Side-chain substitutions in a minibinder against a bacterial EthD domain-containing protein

The starting design is a 70-residue minibinder that sits on a bacterial EthD domain-containing protein by pairing its second strand with a target strand, while its first helix and first strand pack alongside.

Target sequence: MYRLTVLYGHPEDPAAFDEYYAETHIPLARKMKGLTGWTIGHCEAAEDGGKPPYYMIVGLYAESREALEAILASPEGRATVDDVPNFATGGAWFFFDDEQPIIPVSLS

Starting design: GSPPSSSASERAMREQLRYLLENEPELLRRIFREFAGKKAVRLPIRESDGTEGEMFLLKAKARKILRELQ

Here is the predicted structure of the unmutated complex.
Amino acid sequence: MYRLTVLYGHPEDPAAFDEYYAETHIPLARKMKGLTGWTIGHCEAAEDGGKPPYYMIVGLYAESREALEAILASPEGRATVDDVPNFATGGAWFFFDDEQPIIPVSLS
Amino acid sequence: GSPPSSSASERAMREQLRYLLENEPELLRRIFREFAGKKAVRLPIRESDGTEGEMFLLKAKARKILRELQ
Repeated sequence: MYRLTVLYGHPEDPAAFDEYYAETHIPLARKMKGLTGWTIGHCEAAEDGGKPPYYMIVGLYAESREALEAILASPEGRATVDDVPNFATGGAWFFFDDEQPIIPVSLS
Repeated sequence: GSPPSSSASERAMREQLRYLLENEPELLRRIFREFAGKKAVRLPIRESDGTEGEMFLLKAKARKILRELQ
């Protein structure tokens, strides 16, 4: 599986980030077709209560590099990426890799 | 009191902008022109080990960091 990982830095207003992401960004991004997986997770505090290095981690999956690139190049993909600055005040980092399952993830 | 050390994401922003400013200033200038009408810029991540990716920053944040680096 080919994966895009997005790391969101800590936003200026976490409540506003969460609201916009859930109410605007997700419905927009769901218009993209061909993803084989999509997960989000808010980073949890360290055991000592310290702030984690990033705020939220996102995984987007497709069958291949070419498939994911085509999705992102589509009108829906471009619209999704163009929306990121509207909520990601702490920045966003996009990393691509070919994920190798050692123990397969079961999300369904 | 004194603020704590910068976050990992803020250190990454600064390091990655420093690399572009010092090694690819023409590319950096072209990117800011390309995104002139946008709220943010999409910047390539350059690492010495050849790691690739993209960083999205609000233009105001990027410009502030770039001023501080100069």

Backbone hydrogen bonds join binder E54 to target F94 and binder F56 to target A92, and binder S9, A12, M13, Q16 and M55 gather around target W93. All structures and outcomes here come from computational prediction and assessment of the interface, not from measurement.

In the starting design, binder K39 grazes target P85 and N86, and binder M55 rests on target W93. What follows from K to E at position 39 together with M to E at position 55? Predicted binding is greatly reduced, and the variant cannot be placed reliably on the target. A charge against the tryptophan may be costly, but the two effects cannot be separated.

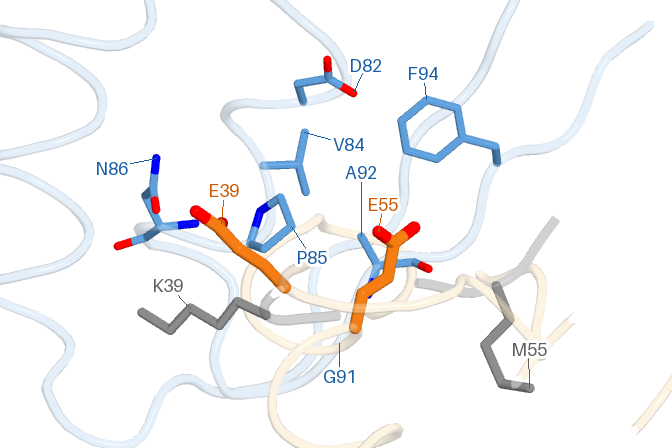
K to E at position 39 and M to E at position 55, overlaid on the earlier pose, with old side chains gray, new ones orange and target residues, including P85, N86 and A92, blue. Each close-up shows one of several predicted models, with close polar atoms joined by dashes; the description keeps to bonds found in a majority of the models.

Binder Q16, in the first helix, hydrogen-bonds to target W93. How does Q to I at position 16 fare? It is expected to be a much weaker binder, with no dependable binding arrangement. Isoleucine's side chain cannot form that hydrogen bond, which probably matters.

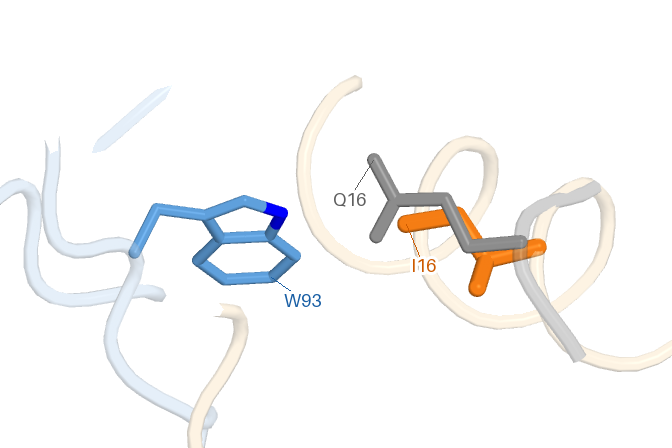
Q to I at position 16, beside target W93.

Binder E54 pairs with target F94 through its backbone. What does E to I at position 54 do? The substitution is expected to enhance affinity greatly, and this variant becomes the working design. The same backbone bond remains, so that contact does not explain the gain. Isoleucine branches close to the backbone and favors strands, so it may steady the pairing while suiting the aromatic surroundings.

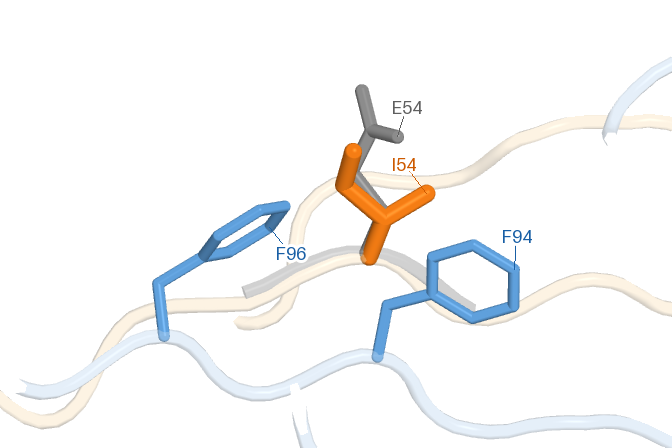
E to I at position 54, near target F94 and F96.

Binder A8, in the first helix, touches target P53, while binder I54 pairs with target F94. What if A to W at position 8 accompanies I to Y at position 54? A far weaker binder is expected. Both contacts persist and the tyrosine lies against target F94 and F96, but binder R42 loses a salt bridge to target D82, and binder F56 loses packing against target A92. Bulk at either position may shift the binder.

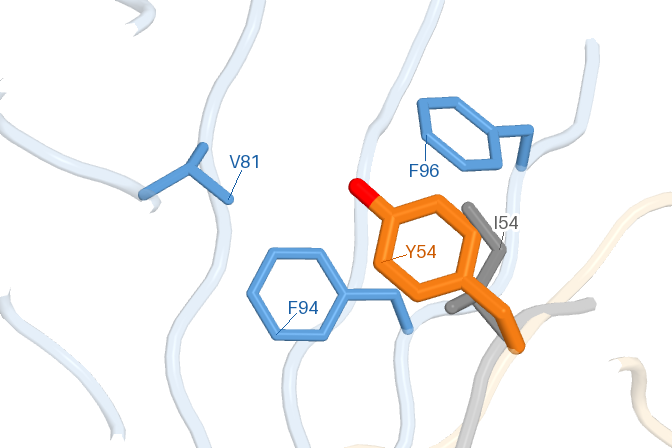
I to Y at position 54, with target V81, F94 and F96.

In the working design, the binder's loop residue K39 hydrogen-bonds to target N86. Does K to Q at position 39 matter? Predicted binding is essentially unchanged, and lysine stays. Glutamine also bonds to target N86, suggesting that a positive charge is not required.

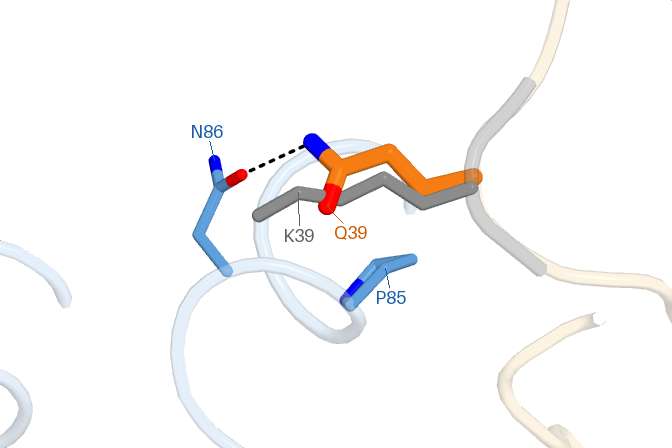
K to Q at position 39, beside target P85 and N86.

Binder L58, on the second strand, leans on target T89. What comes of L to Y at position 58? It is expected to reduce affinity sharply. Tyrosine touches target P85 and T89 and hydrogen-bonds to the proline's backbone, but the links from binder K39 to target N86 and binder R42 to target D82 disappear. Accommodating the ring probably disturbs them.

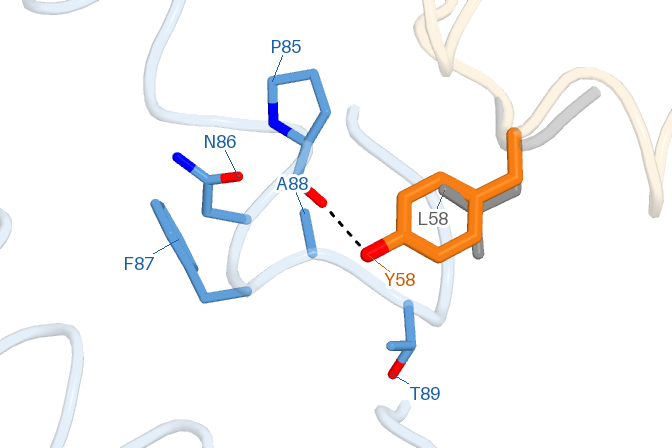
L to Y at position 58, alongside target P85 through T89.

Binder A12 faces target W93 from the first helix. How does A to F at position 12 compare? Predicted binding is reduced, although phenylalanine reaches both target W93 and F95. The contacts offer no clear cause, but a rigid ring may fit awkwardly here.

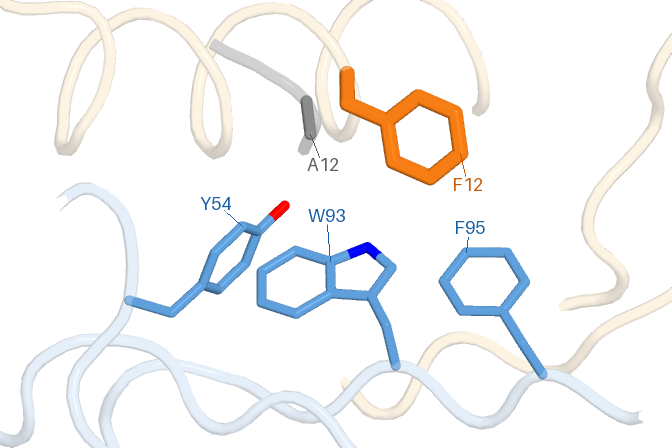
A to F at position 12, with target Y54, W93 and F95.

On the same helix, binder S9 nestles against target Y54 and W93. What is the effect of S to M at position 9? The variant is expected to be a much weaker binder, and its placement becomes uncertain. The space probably cannot hold so long a side chain.

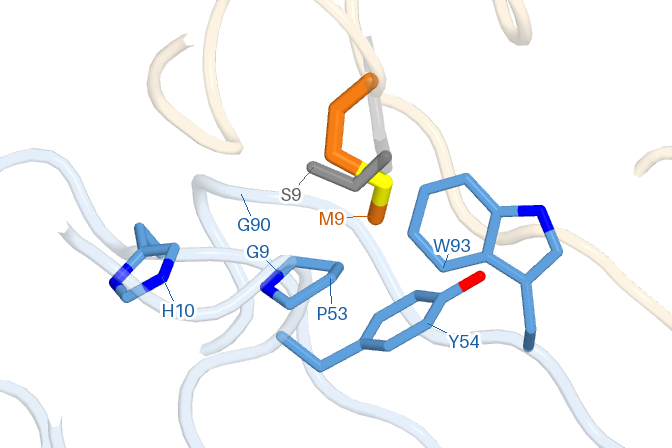
S to M at position 9, among target residues including P53, Y54 and W93.

Binder G53, on the second strand, only brushes target F94 and F95. What happens with G to M at position 53? Predicted binding is severely reduced, and no convincing complex emerges. The binder may need glycine's small size or its unusual backbone freedom.

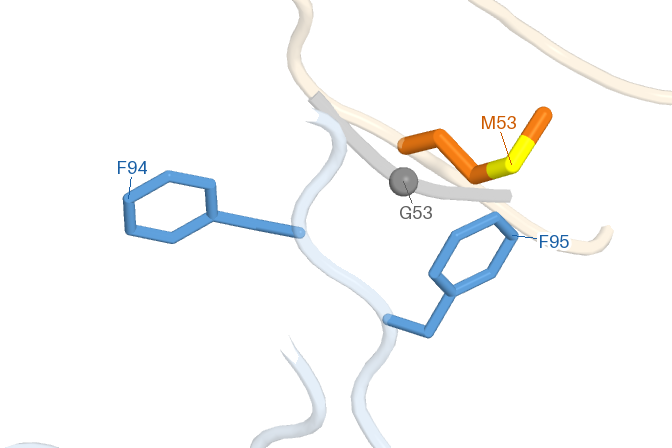
G to M at position 53, near target F94 and F95.

Next door, binder E52 makes only glancing contact with target F95. What does E to M at position 52 bring? Expected affinity is about the same, so glutamate is retained. Methionine hardly reaches the target either, which likely explains the indifference.

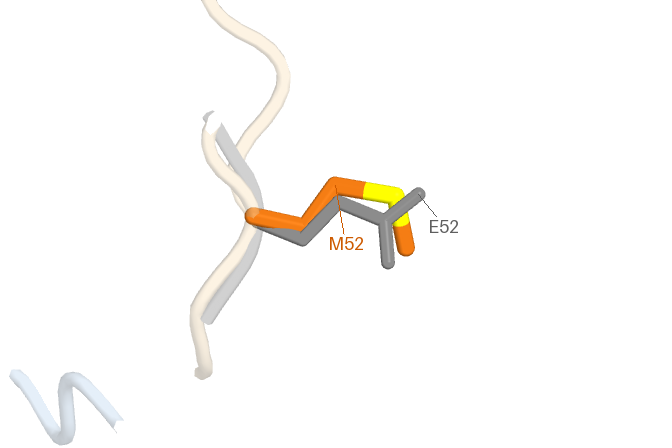
E to M at position 52, with no target residue close enough to draw.

Binder I54 holds a backbone bond to target F94. How does I to V at position 54 turn out? A weaker binder is expected, though the bond survives. Valine also favors strands, so isoleucine's extra carbon may supply useful nonpolar coverage beyond any strand preference.

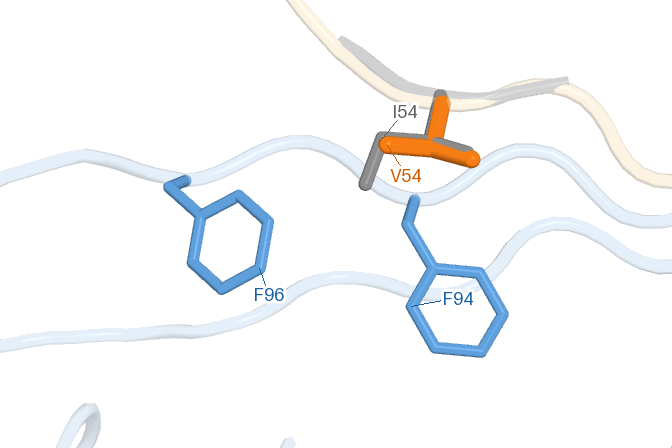
I to V at position 54, near target F94 and F96.

Binder M13 touches target G90 and W93, while binder F56 meets target V81, A92 and F94. What results from M to R at position 13 with F to W at position 56? The pair is expected to reduce affinity greatly, leaving no trustworthy pose. A partly buried charge or an oversized ring could be responsible, but neither is tested alone.

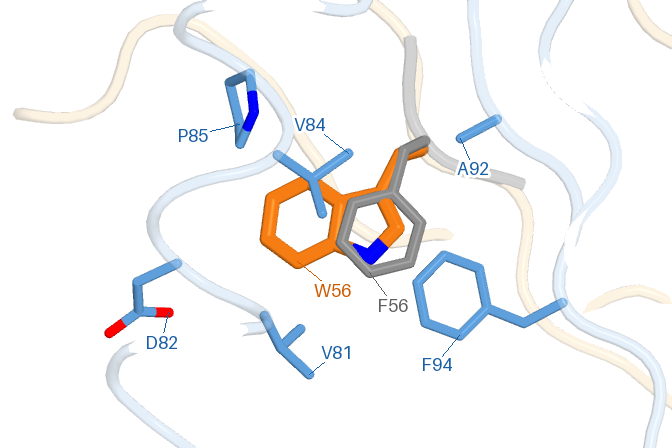
F to W at position 56, among target residues including V81, A92 and F94.

Binder F56 combines that packing with its backbone bond to target A92. What about F to I at position 56? Predicted binding is improved, and the substitution joins the working design. Isoleucine keeps the bond and the contact with target F94, while giving up packing against target V81 and A92. Contacts alone do not account for the gain, which may reflect strand preference or an easier fit.

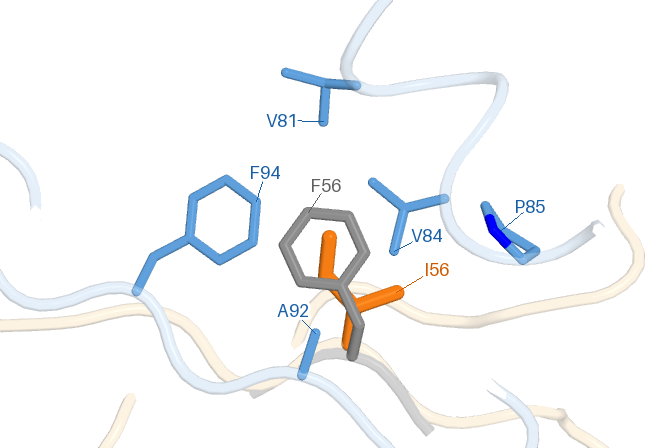
F to I at position 56, with target V81, V84, P85, A92 and F94.

Binder I56 now bonds to target A92 and sits against target F94. Where does I to K at position 56 lead? This is expected to be a far weaker binder, with no well-defined position on the target. Lysine's charge is probably unwelcome in this nonpolar patch.

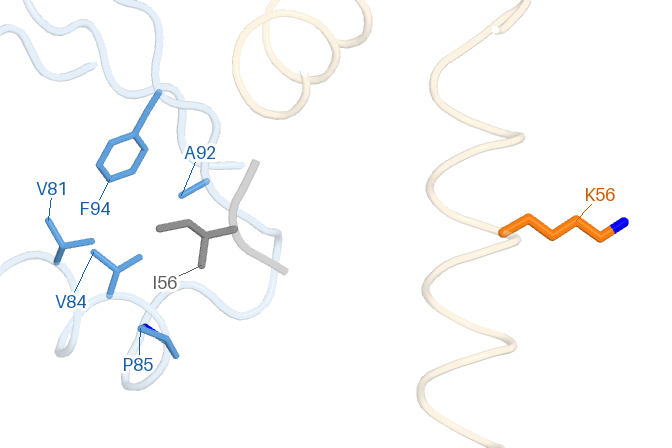
I to K at position 56, overlaid on the earlier pose near target V81, V84, P85, A92 and F94.

Binder A12 now only skims target Y54 and W93, while binder M55 presses on that tryptophan. What do A to R at position 12 and M to L at position 55 do together? The variant is expected to be a stronger binder, and both substitutions are carried forward. The new residues keep much the same contacts, leaving the cause unclear. Leucine may fit the ring better, or arginine may suit an exposed edge, but neither can be credited alone.

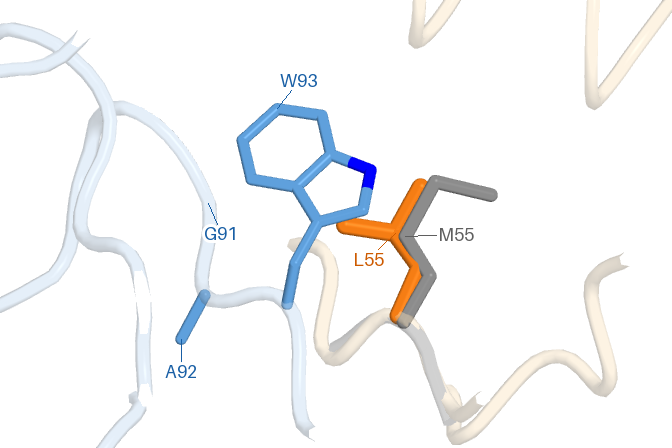
M to L at position 55, beside target G91, A92 and W93.

Binder K64, in the third helix, has no consistent target contact. Does K to R at position 64 make a difference? Predicted binding stays about level, and the substitution is not kept. Arginine also lacks a steady partner, so this conservative swap probably leaves the interface alone.

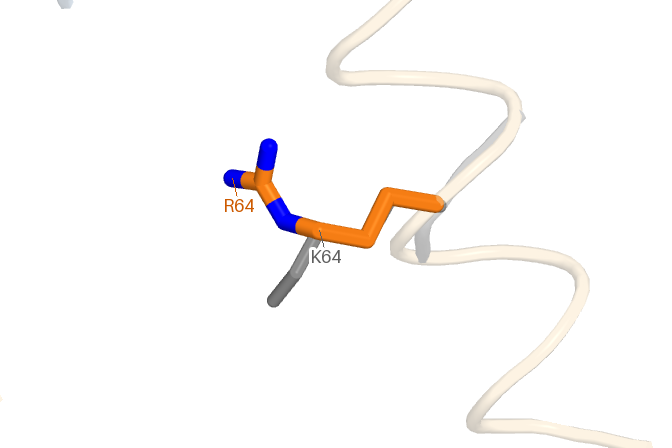
K to R at position 64, with no target residue near enough to show.

Binder L58 now lies against target P85 and T89. How does L to I at position 58 perform? Little change in affinity is expected, and leucine remains. Isoleucine keeps only the contact with target T89, suggesting that a similarly sized aliphatic side chain is enough.

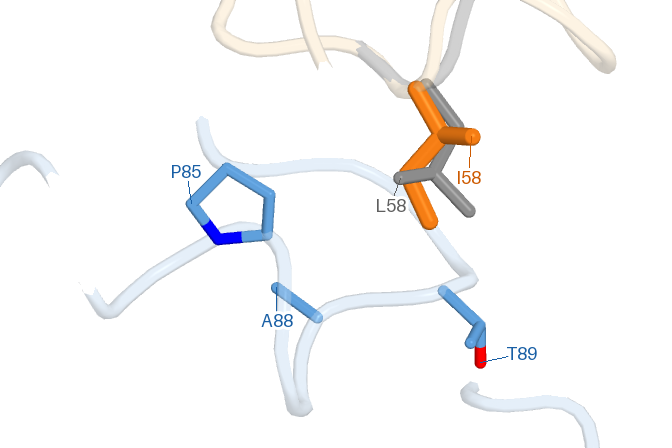
L to I at position 58, with target P85, A88 and T89.

Binder A40, on the first strand, rests against target P85. What follows from A to W at position 40? Predicted binding is reduced. Tryptophan still touches the proline, but binder K39, I45 and I56 lose their packing with target P85, W93 and V84, respectively. The large ring may push the surfaces apart.

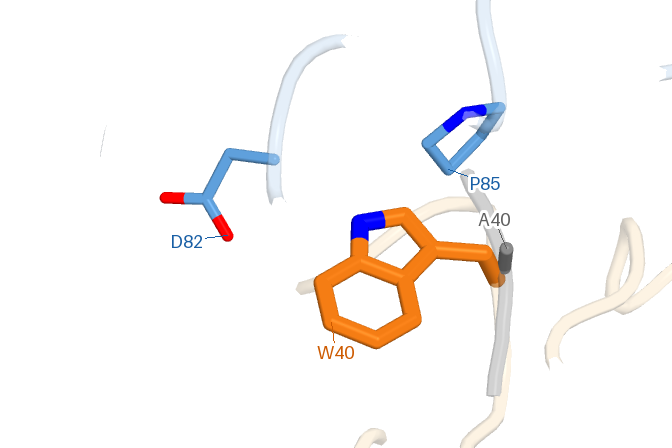
A to W at position 40, near target D82 and P85.

With binder A40 still against target P85, what does A to K at position 40 do? It is expected to reduce affinity. Lysine keeps that contact and forms a salt bridge with target D82, and binder K61 gains a hydrogen bond to the backbone of target T89. However, binder R42 loses its own bridge to target D82, and binder K39 and I56 lose packing with target P85 and V84. The longer side chain seems to displace a better arrangement.

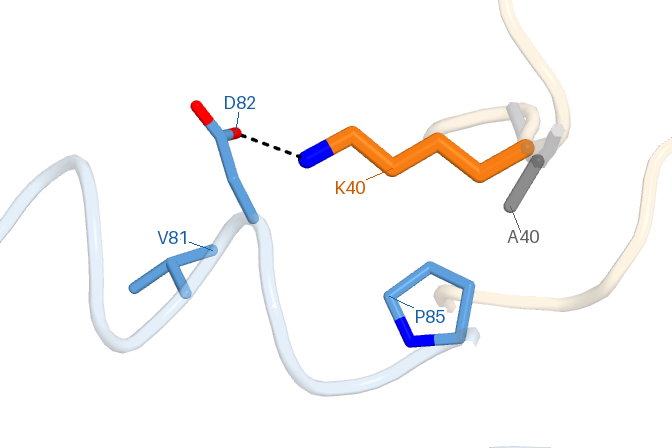
A to K at position 40, near target V81, D82 and P85.

The best design overall carries E to I at position 54, F to I at position 56, A to R at position 12 and M to L at position 55. It has a confidently modelled interface and is expected to be a much stronger binder than the starting design.

Final design: GSPPSSSASERRMREQLRYLLENEPELLRRIFREFAGKKAVRLPIRESDGTEGILILLKAKARKILRELQ

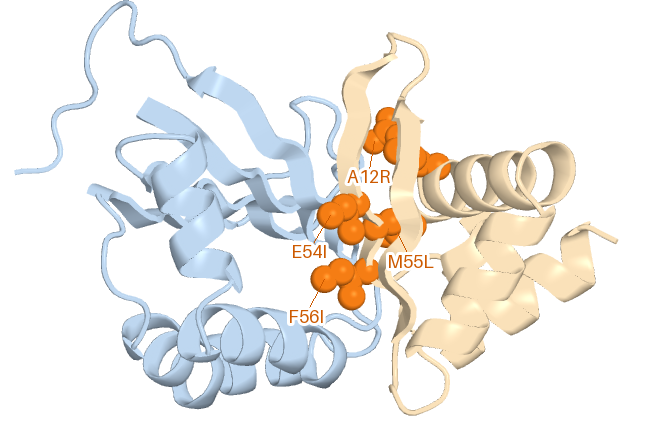
The whole final complex, with the target pale blue, the binder pale orange and side chains that differ from the start as orange spheres.

Against this target, the predictions favor a binder strand that pairs with target A92 and F94 and carries medium-sized nonpolar side chains: isoleucine at positions 54 and 56, and leucine or isoleucine at 58. Around target W93, they favor small serine at binder position 9, hydrogen-bonding glutamine at 16, and leucine at 55 together with arginine at 12, with methionine retained at 13. Beside target V81 to N86, they favor alanine at binder position 40, lysine or glutamine at 39, and an intact salt bridge from binder R42 to target D82.

The predictions argue against replacing binder G53 with methionine, putting lysine at 40 or 56, and placing aromatic rings at 12, 40 or 58. An added contact tends not to help when it comes at the cost of those already holding the interface together.